The target was a bacterial thioredoxin, with the sequence MTNEGEKEFPKSFNRLIKESDKPVLVDFFATWCKPCNAVSPTIKKLAKEYKGRILTIKIDIDVKRHVQSRYHVISVPTIMLFWKGEELLRISGAQSYEHYKEQIELHLPKE

The starting design was a 65-residue minibinder, with the sequence NPPFGHIEILGPENPREVVRAFQFLVEEIELDEEALKREFREFLRAPEEGEEFKREALEIFLELL

In silico complex, binder last:
Amino acid sequence: MTNEGEKEFPKSFNRLIKESDKPVLVDFFATWCKPCNAVSPTIKKLAKEYKGRILTIKIDIDVKRHVQSRYHVISVPTIMLFWKGEELLRISGAQSYEHYKEQIELHLPKE
Amino acid sequence: NPPFGHIEILGPENPREVVRAFQFLVEEIELDEEALKREFREFLRAPEEGEEFKREALEIFLELL
Repeated sequence: MTNEGEKEFPKSFNRLIKESDKPVLVDFFATWCKPCNAVSPTIKKLAKEYKGRILTIKIDIDVKRHVQSRYHVISVPTIMLFWKGEELLRISGAQSYEHYKEQIELHLPKE
Repeated sequence: NPPFGHIEILGPENPREVVRAFQFLVEEIELDEEALKREFREFLRAPEEGEEFKREALEIFLELL
């Protein structure tokens, strides 16, 4: 019996968002993406602000292509919020700190 | 030229959270102990936390091996 050895590429990200004890904010980026680089300081600021309430991760879509495909990330940057394996928020494009913060607060689970 | 900055954890609450996130991210990959150490050290480069925080995270990681 091999539940964890069964072939399905790669399941670690899916397990992370499913099993995390806090919501997971994901910044999907690419190294060639200038708007991604421009928004990166904003994402880092949010990560620091939500320390302890949100787990923040940046993922290069050229490295984790199956994650990109699975969640239909068609442009970068795309910022998503996950809780218990479900997508709560999806924001395409570089936005202001205030816009990201407002949307995150609106969609955070009330726990 | 390894692309080890491709997955980054930002603003971790504590060193244990870094280790836990890493474990999930590599769980499906069969790496030997030395490769795991190498990958974890690369994973530690992204957080902006200081060297003491990162040293503590490394210590926790090594104890789990």

The site centred on a target strand running from L55 to D60, flanked by helices and loops. The binder lay alongside it, with the backbones of H6, E8 and L10 hydrogen-bonded to target D60, K58 and T56. Binder E13 and E17 formed salt bridges with target K22, and F24, in the binder's first helix, rested against target L16. All structures here were computed, and every verdict on binding is a prediction drawn from a modelled interface rather than a measurement.

## Mutant 1: I7R, P12K, E17D

I7R, P12K and E17D together were predicted to bind worse than the starting design. I7 had leaned on target K64, P12 had grazed K51, and E17 had reached K22 and L55. The mutant could not be placed reliably, but new positive charges near target lysines, or a shorter acid, may have been responsible.

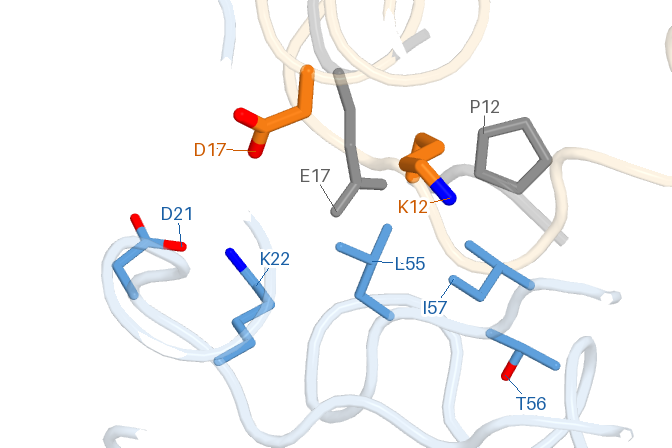
E17D and P12K with target K22 and the L55–I57 stretch; in the close-ups, old side chains are gray, new ones orange and target residues blue. Here and below, any dashes link polar atoms that lie close in one sampled model; the description keeps to bonds found in a majority of the models.

## Mutant 2: P3L, G11K, F24I

With P3L, G11K and F24I, the design came out far ahead in the prediction. Unlike the proline, L3 settled against target G5 and hydrogen-bonded through the backbone to K64. K11 lay along target A47 and K48, where glycine had offered little. I24 kept the contact with target L16 and added R15 and E19.

The binder also shifted, bringing its F4 onto target F9 and S12 and moving I7 from K64 to I57. Broader nonpolar contact probably helped, though no mutation could be credited alone. All three were carried forward.

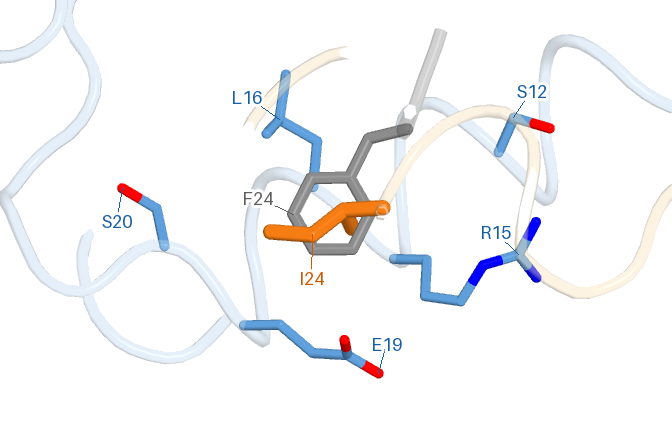
F24I with target S12, R15, L16 and E19.

## Mutant 3: E8D, P12K

The pair E8D and P12K was predicted to be very harmful relative to the best design so far, mutant 2. No dependable binding mode emerged. E8 had bonded to target K58 through its backbone, which aspartate shares, and P12 had only brushed K51, so the contacts did not explain the loss.

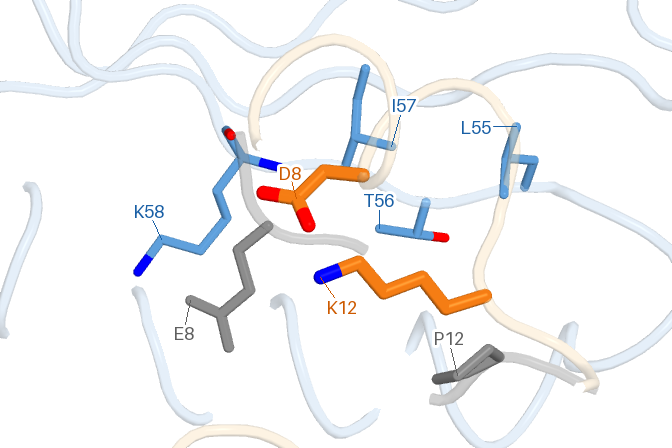
E8D and P12K, laid onto the earlier pose, with target L55 to K58.

## Mutant 4: L3E, H6Y, K11L, I24Y

Combining L3E, H6Y, K11L and I24Y left the design far behind in the prediction. The binder sat differently, with Y24 against target V24, V26 and I57 instead of R15, L16 and E19. E3 lost the leucine's hold on target G5 and K64. L11 still met A47 and K48, and Y6 made a backbone bond to D60, but these evidently did not compensate.

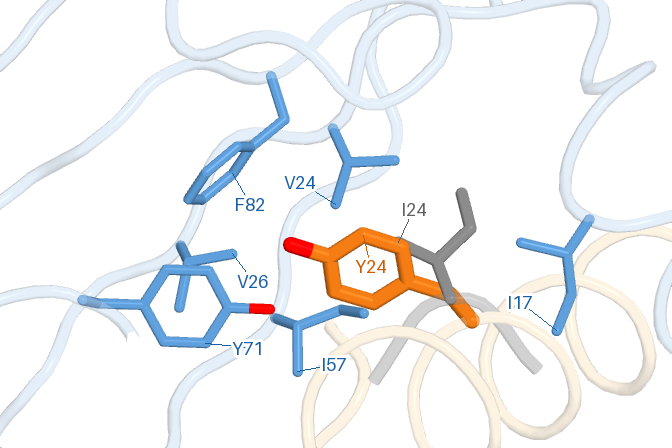
I24Y, with the old binder laid onto the new pose, among target V24, V26 and I57.

## Mutant 5: H6N, E13D, E27V, E48D

A mutant carrying H6N, E13D, E27V and E48D was predicted to bind far worse, and its placement was uncertain. H6 had touched target V63, and E27 target R15. E13 and E48 had formed salt bridges with target K22 and K44. Aspartate keeps the charge but is one carbon shorter, so both bridges may have been strained.

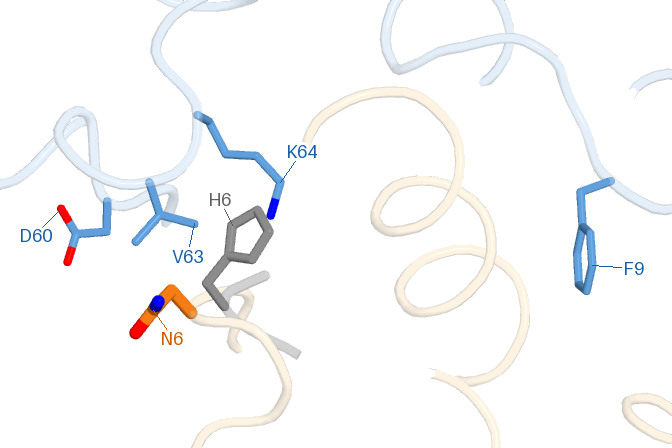
H6N with target F9, D60, V63 and K64.

## Mutant 6: E27A, E28R, I29M, L62E

E27A, E28R, I29M and L62E were predicted to be helpful as a group. A27 removed a negative charge close to target E19, plausibly relieving repulsion. R28, however, replaced a salt bridge to target R15 with a pairing of like charges, though it still lay against that residue, and L3 lost its bond to K64. M29 only skimmed the target, and position 62 made no lasting contact before or after. The contacts thus explained the gain only in part. This became the best design so far.

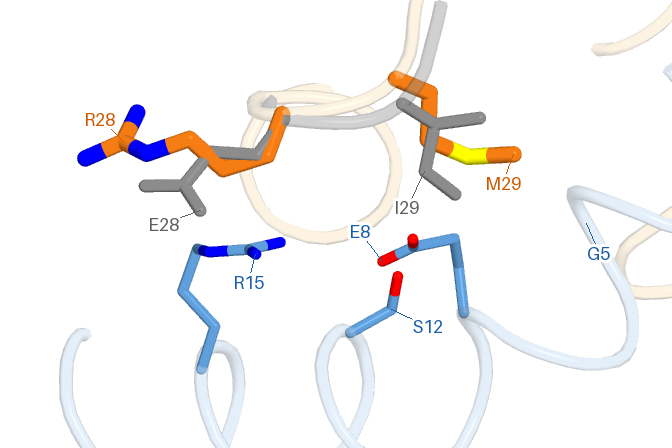
E28R and I29M with target G5, E8, S12 and R15.

## Mutant 7: I7M, E17D

The prediction put I7M with E17D far behind mutant 6, with no trustworthy position on the target. I7 had nestled against target F9 and I57, where flexible methionine may have fitted less well. As in mutant 1, shortening E17 could have compromised its reach to K22 and L55.

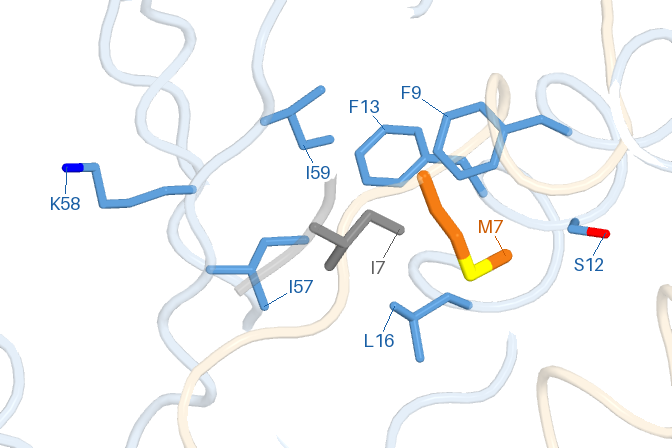
I7M, laid onto the earlier pose, with target F9, F13, L16 and I57.

## Mutant 8: H6G, A21V

The double mutant H6G and A21V was predicted to bind better. Glycine gave up the histidine's contacts with target F9, V63 and K64 but kept the backbone bond to D60. V21 pressed against target L16 and L55, whereas alanine had scarcely reached L16, so it probably filled a hydrophobic gap. L3 also regained its bond to K64, while I9 left L55 and I24 left E19. Both mutations were kept in the best design so far.

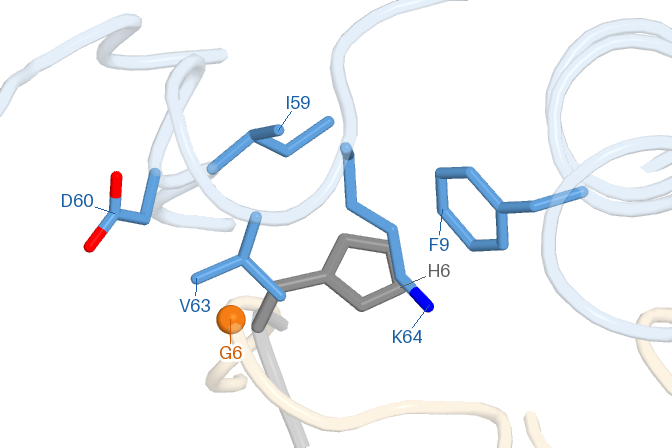
H6G with target F9, D60, V63 and K64.

## Mutant 9: F4M, L10V, L25Q, E48D

Against mutant 8, the set F4M, L10V, L25Q and E48D came out far behind in the prediction. As the binder shifted, M4 lost target F9, Q25 left S12 and L16 for a backbone bond to K64, and D48 no longer bridged to K44. V10 held the strand and added target K44 and A47. With I7 also leaving F9 and V21 leaving L16, disrupted hydrophobic packing was a likely cause.

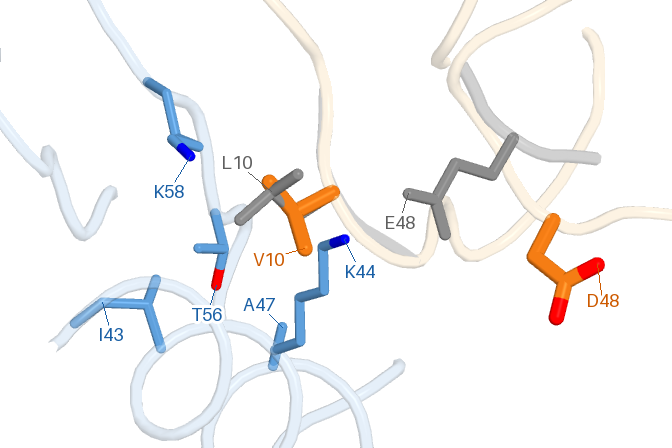
L10V and E48D with target K44, A47, T56 and K58.

## Mutant 10: G6F, I24N, M29G

Introducing G6F, I24N and M29G was predicted to be severely harmful, and the model found no convincing way to seat the binder. M29 had been peripheral. Phenylalanine may have crowded the backbone pairing with target D60, although histidine and tyrosine had allowed it. Polar asparagine was probably a poor substitute for I24 against target L16.

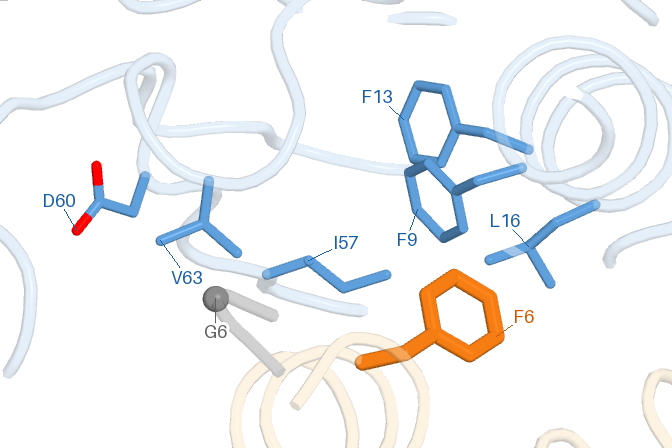
G6F, laid onto the earlier pose, with target F9, F13, I57 and D60.

## Mutant 11: E8N, L10A, V21I, A27G

E8N, L10A, V21I and A27G came out about level with the best design so far in the prediction, and were not kept. N8 and A10 preserved the backbone bonds to target K58 and T56, though A10 no longer touched K58. I21 covered L16 and L55 as valine had, and G27, like alanine, stayed at the fringe of R15. The original side chains at 8 and 10 therefore seemed dispensable.

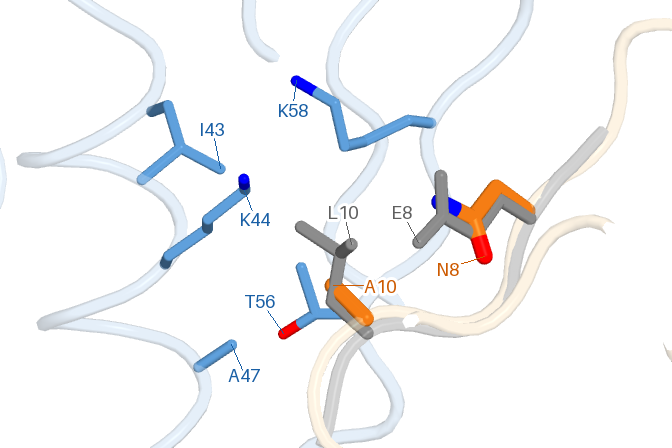
L10A and E8N with target K44, A47, T56 and K58.

## Mutant 12: E8V, E13K, V21Y

Predicted binding was far worse with E8V, E13K and V21Y, and the arrangement of the complex was unreliable. E8 had contributed a backbone bond to target K58. E13K put a positive charge where an acid had paired with target K22, and tyrosine may have been too large for the space by L16 and L55 that had accepted valine and isoleucine.

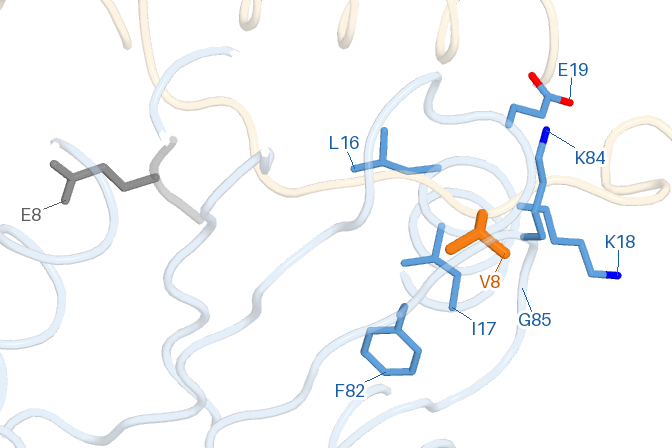
E8V, laid onto the earlier pose, with target L16 to E19 and F82.

## Mutant 13: I7Q, P12A, E13D, M29K

The mutant with I7Q, P12A, E13D and M29K fell far behind in the prediction and lacked a credible binding mode. P12 and M29 had made only glancing contacts. Likelier causes were a polar glutamine in place of I7 against target F9 and I57, and a shortened partner for K22, although the proline may have helped shape its loop.

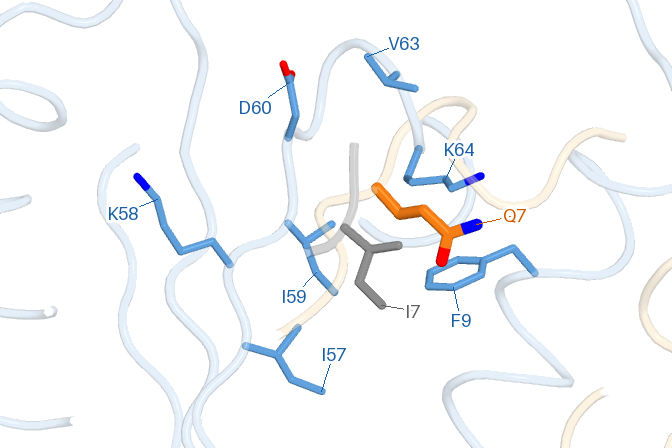
I7Q, laid onto the earlier pose, with target F9, I57 and I59.

## Mutant 14: F4W, E13V

Together, F4W and E13V were predicted to bind worse. W4 left target F9 and merely brushed K64, and I7 lost F9 too, although binder P2 moved onto it. V13 touched target K51 and G52 but could not form the salt bridge to K22. Either loss could have accounted for the decline.

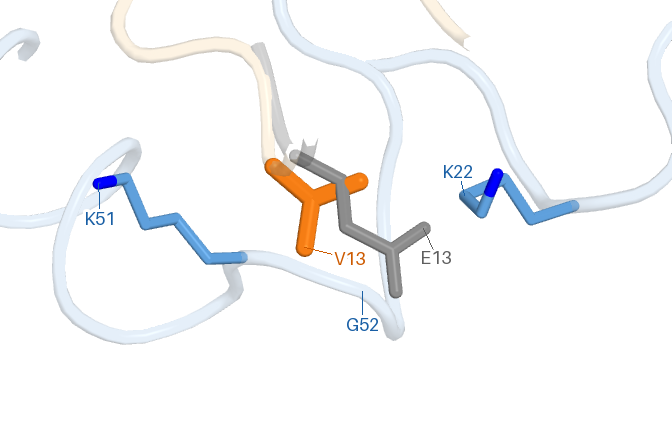
E13V with target K22, K51 and G52.

## Mutant 15: I7L, E8Y, E63R

I7L, E8Y and E63R were predicted to be harmless, but brought no clear gain and were set aside. L7 kept target F9 while losing I57. Y8 retained the backbone bond to K58 and laid its ring against target F29 and K58, perhaps offsetting that loss. Binder position 63 had no lasting contact with either side chain.

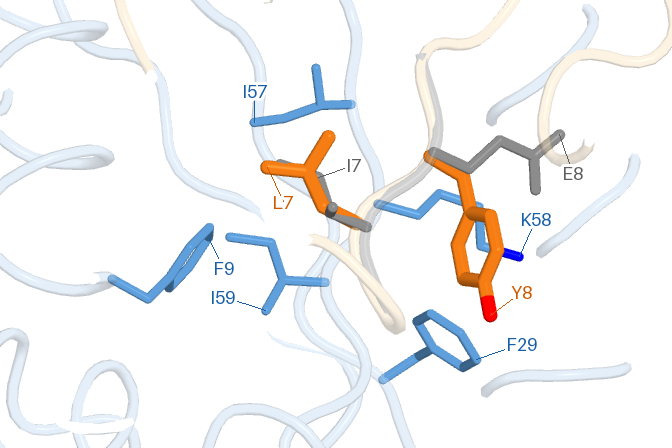
I7L and E8Y with target F9, F29, I57 and K58.

## Mutant 16: G5A, E8K, L10K, L25F

With G5A, E8K, L10K and L25F, the binder was predicted to bind far worse and could not be positioned with confidence. Binder G5 had only skirted target V63 and K64. Lysines at 8 and 10, both positions that had met target K58, may have repelled it, and phenylalanine may have overfilled the place of L25 against S12 and L16.

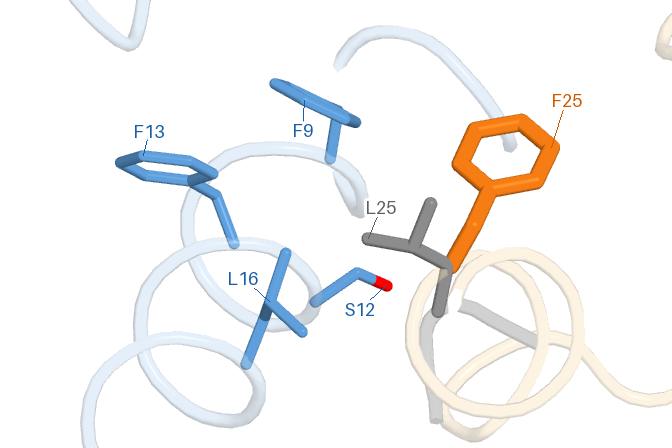
L25F, laid onto the earlier pose, with target F9, S12, F13 and L16.

## The resulting design

The best design overall was mutant 8, which carried P3L, H6G, G11K, A21V, F24I, E27A, E28R, I29M and L62E. It was predicted to bind far better than the start, with a confidently modelled interface. Its sequence was NPLFGGIEILKPENPREVVRVFQILVARMELDEEALKREFREFLRAPEEGEEFKREALEIFEELL

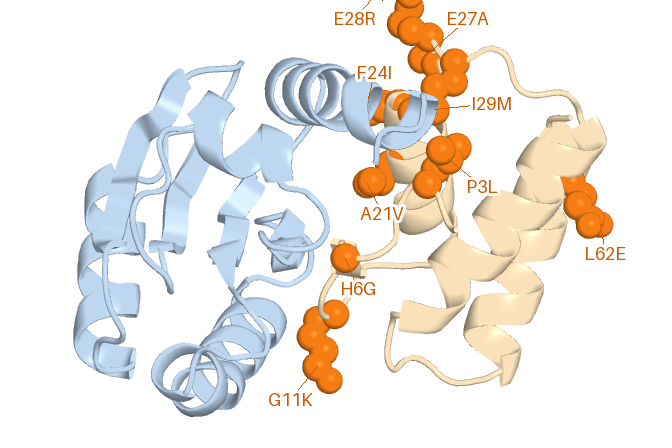
The whole final complex, with the target pale blue, the binder pale orange and side chains that differ from the start as orange spheres.

Since mutations always came in groups, preferences at single positions remained inferences. The predictions favored a binder whose backbone at 6, 8 and 10 paired with target D60, K58 and T56. Glycine sufficed at 6, asparagine or tyrosine was tolerated at 8, and alanine at 10, although other replacements at these positions appeared in poorer mutants.

Beside this strand, they favored fitted hydrophobic side chains: phenylalanine at 4 and isoleucine or leucine at 7 against target F9, with valine or isoleucine at 21, isoleucine at 24 and leucine at 25 around target L16. L3 and K11 extended the contact at the edges. Full-length glutamates at 13, 17 and 48 suited target K22 and K44, while 27 did well small and uncharged. The changes to avoid, by these predictions, were shortening or removing those acids, replacing P12, adding positive charge along the binder's strand, and putting polar or bulky aromatic side chains against target L16.